Biochemist: The target is phosphoglycolate phosphatase from Bacillota.

Target sequence: MINTIIFDLDGTLVDSLEDLADTVNILLNKRGYPAHELDQYRYFVGNGVIKLIERALPQEHKDEVIVLKQEFDEKYSLNCLNKTNAYPGVNELLEKLKKLGFNLAVVTNKPQEHAIKITKTLFPDYFKYVFGNSMRHPKKPDPCLTNLVIDLFDVKKNEVIYIGDSDVDIQTAKNAKVKSIGVAWGFRGARELKDSGADYVVDQADEILEVIDDWSK

Starting minibinder: HETNDELQARIRQAVEAFFVELPKMGLVEDPEDKRLLDLASLMGTSLLSEDEKKRLYRFLQRLAEKVKGDPEVYAKALAMVAAVRAAL

Backbone model:
């Protein structure tokens, strides 16, 4: 019986792409480096801020990643809620899951303090645990934080679903030995999710509860 | 004038800063103390009962004593202890 759902944040619960892209492009423009189009950031995001910045930097300037990461954290703390909003159907899904008594958590490669700020603002009182990136715990696809959520809820792995929008999420679910649902509305789309081996792929949030019901039979 | 949200962020950050030093000290032996530390670094004290906050505080005071000989680590330990004390 499925009773616990762990969500990714960026590209799954929230459309954060524009705020992320705007922040990185500000830093690039300040240095006279080429900015990138919004759609390019779909492929830069997902493996943590250091990797995002590394992918955005010109090849000859990739040694500047750590300095830009510090500037990113300062700027993004101011910008992270400018255009970031929940995807269609997400609020309705979370409300239904809460009423049904599901355990709900977030596991994201977004820095911990940004993840808390965003979820507290957009999804107050839905998630018991919001675990983002920190220096103490490895990033996804390492299952460390996912396993910690499972332990803290005191549930079995066969009672848990991981929901995300990218190959990193699907690999995290595999490494944690839990089932996965890929959401095609996010940053990467249905092809990558299927190729990565998602247990199911949905196009809309209102499909998720039906999948859970089918899996609980 | 510190809000509860600011205090909880300060707790998370202070505990995480000290946790970076933890491999130098050895592992936390008691599973309950480890659970409380993991929660404090990730969520602050918002999910802890009053008894759990007091247990965490006393445990952190003991950790601070172990690192008195290293001024930089000790300063981090004191910041951590003070942050958790403010939540009691």
């Amino acid at each position: 019986m499925i009773n616990t759902i762990i969500f990714d944040l960026d590209g799954t619960l929230v459309d954060s792409l524009e705020d992320l892209a705007d922040t990185v492009n500000i830093l690039l423009n300040k240095r006279g480096y080429p900015a990138h189009e919004l759609d390019q950031y779909r492929y830069f995001v997902g493996n943590g801020v250091i990797k995002l910045i590394e992918r955005a930097l010109p090849q000859e300037h990739k040694d500047e990643v750590i300095v830009l990461k510090q500037e990113f954290d300062e700027k993004y703390s101011l910008n992270c809620l400018n255009k970031t909003n929940a995807y269609p159907g997400v609020n309705e899904l979370l409300e239904k899951l809460k009423k049904l008594g599901f355990n709900l958590a977030v596991v994201t490669n977004k820095p911990q303090e940004h993840a808390i700020k965003i979820t507290k603002t957009l999804f107050p009182d839905y998630f018991k645990y919001v675990f983002g990136n920190s220096m103490r715990h490895p990033k996804k696809p390492d299952p460390c934080l996912t396993n910690l959520v499972i332990d803290l809820f005191d549930v079995k792995k066969n009672e848990v679903i991981y929901i995300g929008d990218s190959d990193v999420d699907i690999q995290t679910a595999k490494n944690a030995k839990v089932k996965s649902i890929g959401v095609a509305w996010g940053f990467r789309g249905a092809r990558e999710l299927k190729d990565s081996g998602a247990d199911y792929v949905v196009d809309q949030a209102d499909e998720i509860l039906e999948v859970i019901d089918d899996w609980s039979k | 004038h510190e809000t509860n949200d600011e205090l909880q962020a300060r707790i998370r950050q202070a505990v995480e800063a000290f946790f970076v030093e933890l491999p130098k000290m050895g592992l936390v032996e008691d599973p309950e103390d480890k659970r409380l530390l993991d929660l404090a670094s990730l969520m602050g004290t918002s999910l802890l009962s009053e008894d759990e906050k007091k247990r965490l505080y006393r445990f952190l005071q003991r950790l601070a004593e172990k690192v008195k000989g290293d001024p930089e680590v000790y300063a981090k330990a004191l910041a951590m202890v003070a942050a958790v004390r403010a939540a009691l």

All structures, and all verdicts on whether a mutation helps binding, are computed rather than measured.

How does the first trial, F19Y+D38M, fare?

Structural biologist: It ranks far worse than the starting design, which remains the parent until something beats it. On binder helix 1, Tyr19 rests against target Arg136 as phenylalanine did. On helix 2, Met38 only grazes target Leu148, where aspartate packed, and neighbouring contacts shift. Neither mutation can be blamed alone.

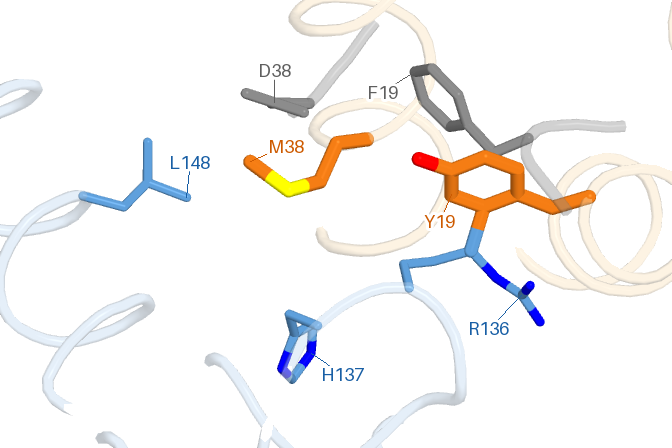
F19Y+D38M near target Arg136, His137 and Leu148, with old side chains gray, new ones orange and target residues blue. Each close-up shows one of several predicted models, with close polar atoms joined by dashes; the text counts only contacts that most of the models share.

Biochemist: What about F19E?

Structural biologist: It is predicted to weaken binding. The binder's Glu19 still lies against target Arg136 and adds a salt bridge to it, so the contacts don't explain the drop. Pairing opposite charges does not guarantee a gain.

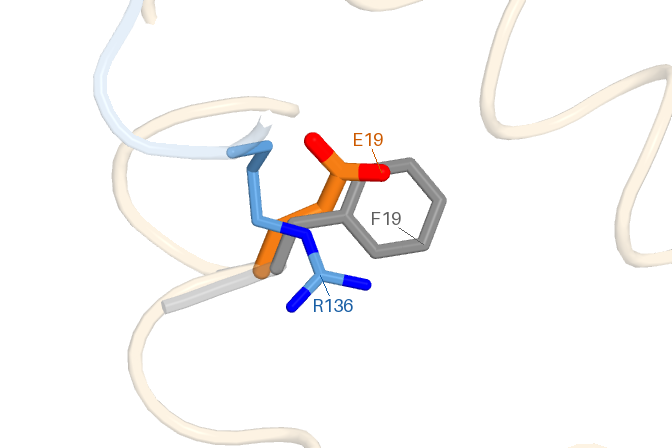
F19E beside target Arg136.

Biochemist: And E16T+L42S?

Structural biologist: That ranks far worse, and the binder cannot be placed reliably. In the parent, binder Glu16 touches target Ser134 and hydrogen-bonds to the Met135 backbone, while binder Leu42 nestles against target Phe131 and His137. Shorter side chains plausibly give up both polar reach and hydrophobic cover, though their effects aren't separated.

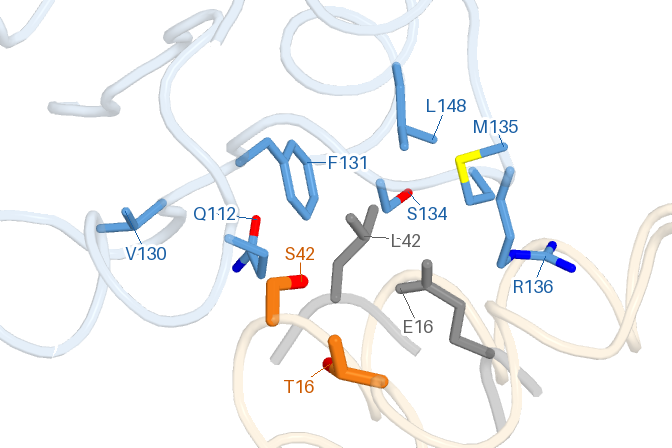
E16T+L42S with target Gln112, Phe131, Ser134 and Met135.

Biochemist: What does Q13A+M43E do?

Structural biologist: Predicted binding is much weaker, with no dependable docking. Binder Gln13 only brushes target Glu113, whereas binder Met43 lies across the target strand at Tyr129, Val130 and Phe131. A charge on that hydrophobic surface is the likelier culprit, but that is an inference.

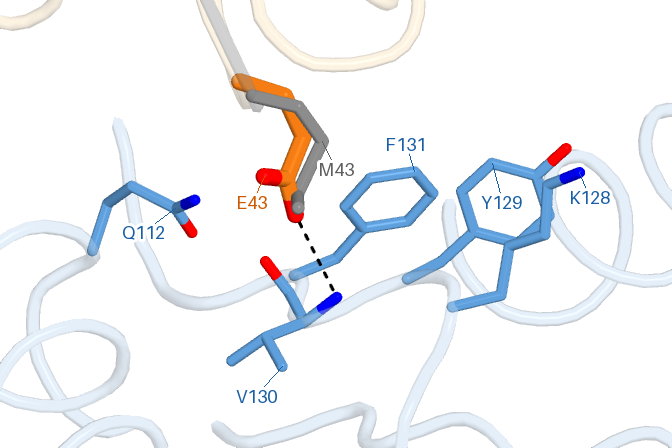
M43E with target Tyr129, Val130 and Phe131.

Biochemist: And the pairing D38L+M43E?

Structural biologist: It ranks worse than the parent. Of those strand contacts, binder Glu43 keeps only Phe131, while binder Leu38 spreads over target Arg136, His137 and Leu148, perhaps helping the complex hold together. Helix 1 also loses its salt bridge to target Lys120 and its hydrogen bond to target Met135.

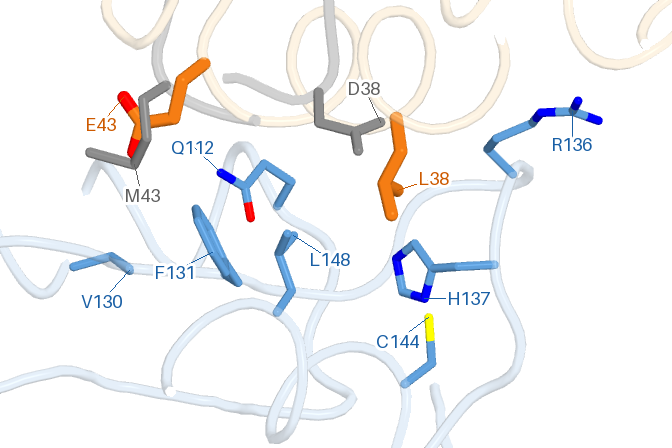
D38L+M43E among target Phe131, Arg136, His137 and Leu148.

Biochemist: How does D5T+E16F compare?

Structural biologist: It ranks far worse, leaving the binding arrangement uncertain. Binder Asp5 supplies that salt bridge to target Lys120, and binder Glu16 the hydrogen bond to the target backbone. Threonine has no charge and phenylalanine no polar side-chain group, so either could be costly.

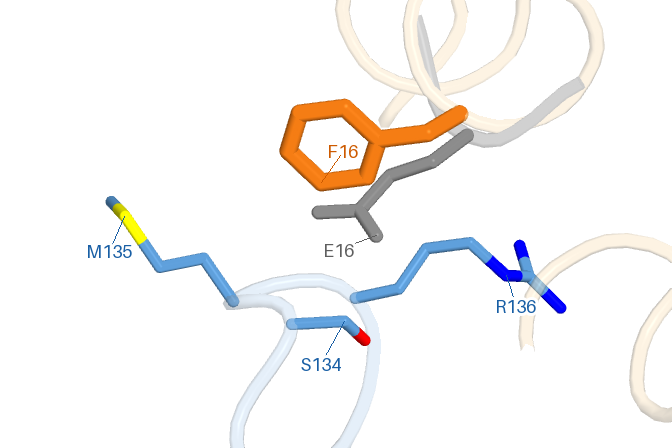
E16F beside target Ser134, Met135 and Arg136.

Biochemist: What happens with E16K?

Structural biologist: Binding is predicted to weaken. The binder's Lys16 makes no lasting contact with the target loop that glutamate held. Lysine cannot accept a hydrogen bond from the backbone, and nearby target Arg136 may repel it.

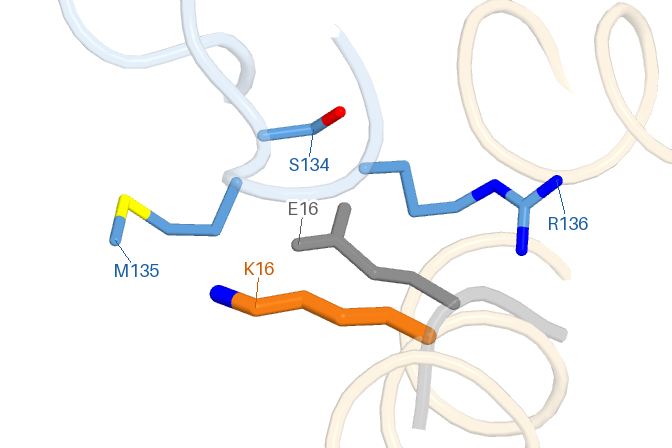
E16K with target Ser134, Met135 and Arg136.

Biochemist: And L39M, on helix 2?

Structural biologist: It ranks worse. Binder Met39 meets target Tyr129 and Leu152 just as leucine does, so the contacts offer no clear reason. Branched, less flexible leucine may simply fit better.

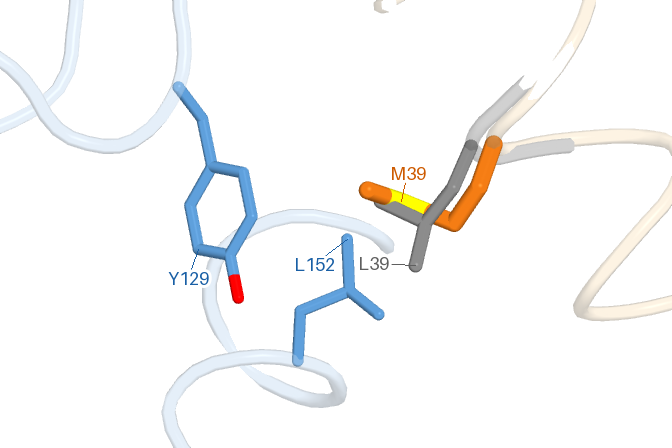
L39M with target Tyr129 and Leu152.

Biochemist: What comes of D5E+R35G?

Structural biologist: The pair is predicted to weaken binding greatly. Binder Glu5 keeps the charge but loses the salt bridge to target Lys120, suggesting that length matters. Binder Gly35 gives up arginine's contact with target Leu152, and binder Leu39 slips off target Tyr129. Glycine may also loosen helix 2.

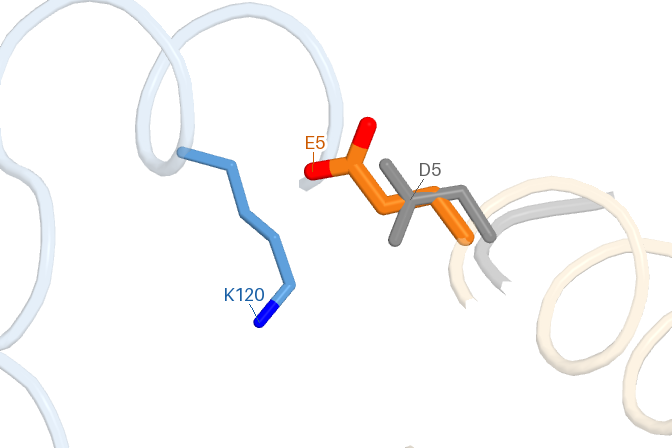
D5E beside target Lys120.

Biochemist: How about V20E, on helix 1?

Structural biologist: This ranks worse. Binder Glu20 still touches target Met135, but a charged group probably suits that greasy side chain less than valine does. Some contacts form elsewhere, while helix 2 loses packing against target Tyr129, Val130 and Leu152.

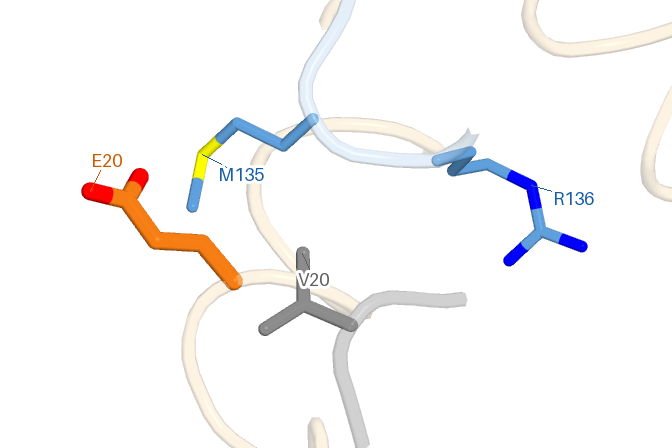
V20E near target Met135 and Arg136.

Biochemist: What does F19G do?

Structural biologist: Predicted binding is essentially unchanged, so the parent stays. Binder Gly19 hardly reaches target Arg136, but binder Leu37 now settles against that arginine and may compensate. The ring seems dispensable, even though glutamate is a poor substitute.

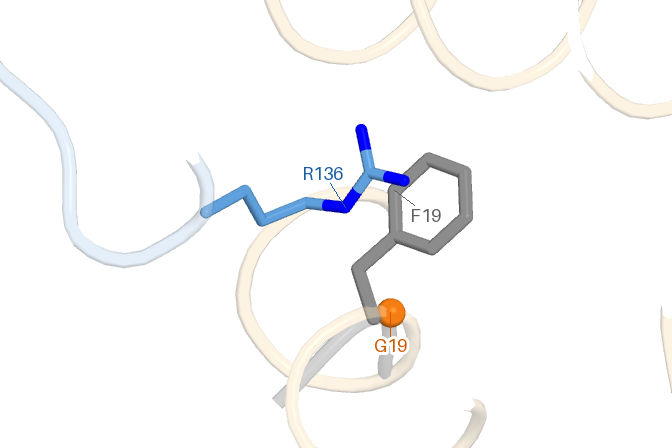
F19G beside target Arg136.

Biochemist: And L56F, on helix 3?

Structural biologist: It is predicted to strengthen binding and becomes the parent. Neither leucine nor phenylalanine at binder position 56 has a persistent contact with the target, yet binder Leu37 gains one with target Arg136. The effect is presumably indirect, perhaps through altered packing among the binder's helices.

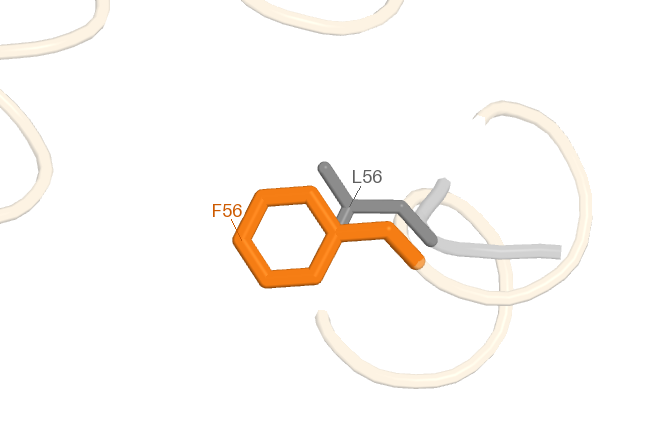
L56F, with no target residue close enough to draw.

Biochemist: What about P23D, on helix 1?

Structural biologist: It ranks far worse than the L56F parent. Neither residue engages the target directly, but binder Leu37 loses its hold on target Arg136. Proline may help set the local shape that positions helix 2.

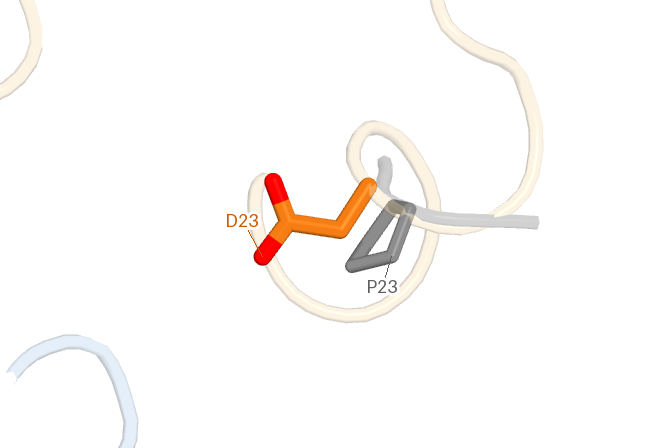
P23D, with no target residue within drawing range.

Biochemist: How does F19G+M80A fare?

Structural biologist: It ranks better, and both mutations join L56F in the parent. Binder Gly19 again only skims target Arg136, while binder Glu16 now packs against it. Binder position 80, on helix 4, has no steady target partner before or after. F19G was neutral in the earlier parent, so the gain could come from M80A or from the mutations acting together.

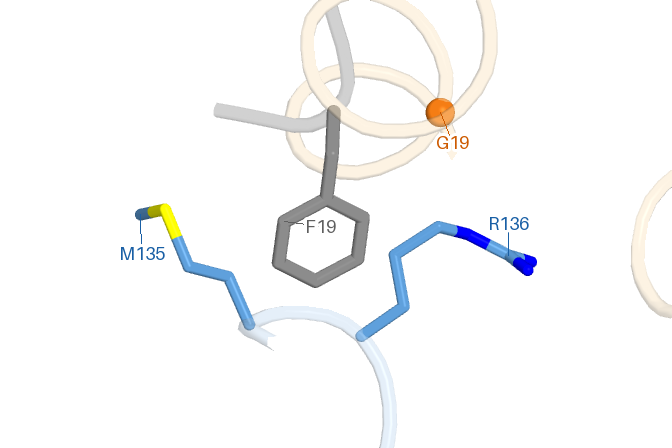
F19G with target Met135 and Arg136.

Biochemist: And D38H+L39F?

Structural biologist: Predicted binding falls sharply, and no trustworthy complex emerges. In this parent, binder Asp38 forms a salt bridge with target Arg136, hydrogen-bonds to His137 and touches Leu148. Histidine removes that negative charge, while binder Phe39 may be too bulky for leucine's place against target Tyr129 and Leu152. Either could be responsible.

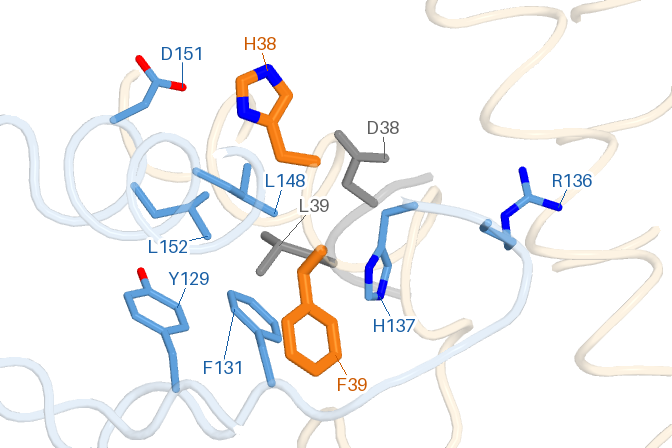
D38H+L39F among target Tyr129, Arg136, His137, Leu148 and Leu152.

Biochemist: What is the effect of E16D+R35E?

Structural biologist: It ranks about level and is not carried forward. Binder Asp16 keeps glutamate's loop contacts and hydrogen-bonds to the backbone of both target Met135 and Arg136. Binder Glu35 still leans on target Leu152 despite the charge reversal. Unless the effects cancel, either acid serves at 16, and charge matters little at 35.

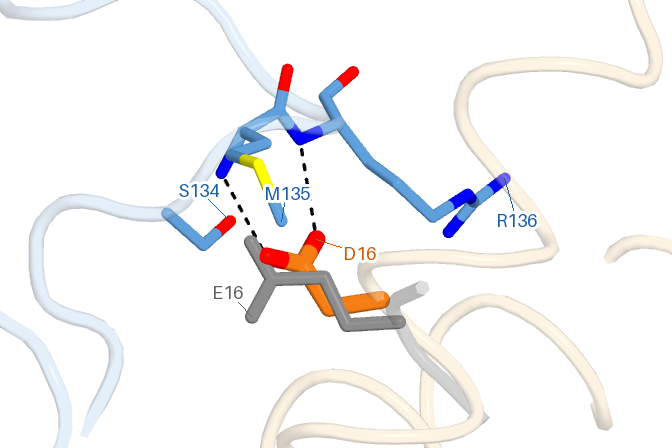
E16D with target Ser134, Met135 and Arg136.

Biochemist: How about L37Q, on helix 2?

Structural biologist: It ranks far worse, with no reliable placement on the target. Binder Leu37 normally lies against target Arg136, whose side chain offers a hydrocarbon stem as well as a charge. Polar glutamine may cover it poorly, or may disturb the binder's own packing.

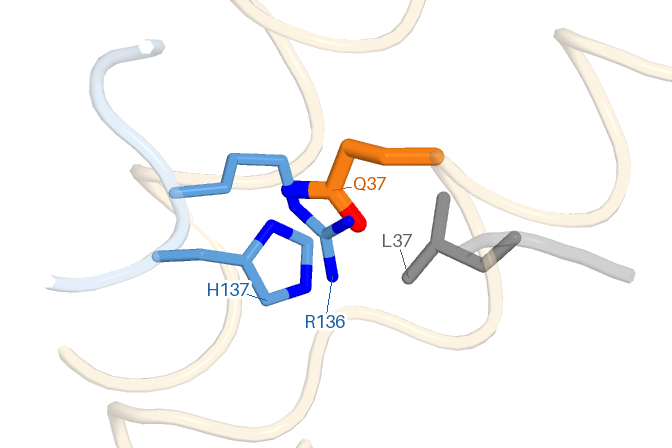
L37Q laid onto the parent's pose, near target Arg136 and His137.

Biochemist: Which design is best overall?

Structural biologist: The one carrying F19G+L56F+M80A. It ranks far better than the start, and its interface is predicted with confidence.

Final sequence: HETNDELQARIRQAVEAFGVELPKMGLVEDPEDKRLLDLASLMGTSLLSEDEKKRFYRFLQRLAEKVKGDPEVYAKALAAVAAVRAAL

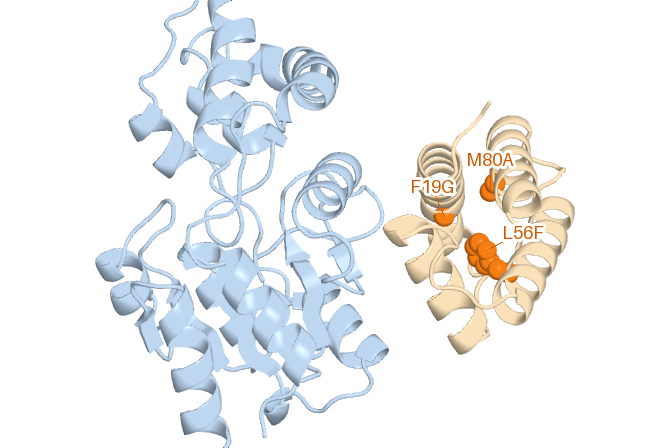
The final complex, with the target pale blue, the binder pale orange and side chains that differ from the start as orange spheres.

Biochemist: So what does this target want from a binder?

Structural biologist: The predictions favor a hydrophobic centre, with binder Leu39, Leu42, Met43 and Leu47 covering the target's Tyr129 to Phe131 strand and its neighbours. For the target loop from Ser134 to His137, they favor an acid at binder position 16, nonpolar Val20 and Leu37, and Asp38. Target Arg136 is a hub, contacted by binder Glu16, Leu37, Asp38 and Ser41. Binder Asp5 and Arg12 add salt bridges to target Lys120 and Glu113, respectively.

Within the binder, the predictions favor Phe56 and keeping Pro23, though neither holds the target directly. They disfavor lysine at 16, glutamate at 19 or 20, glutamine at 37 and methionine at 39. Judging only from paired mutations, they also argue against a charge at 43, serine at 42, glycine at 35, and replacing Asp5 or Asp38.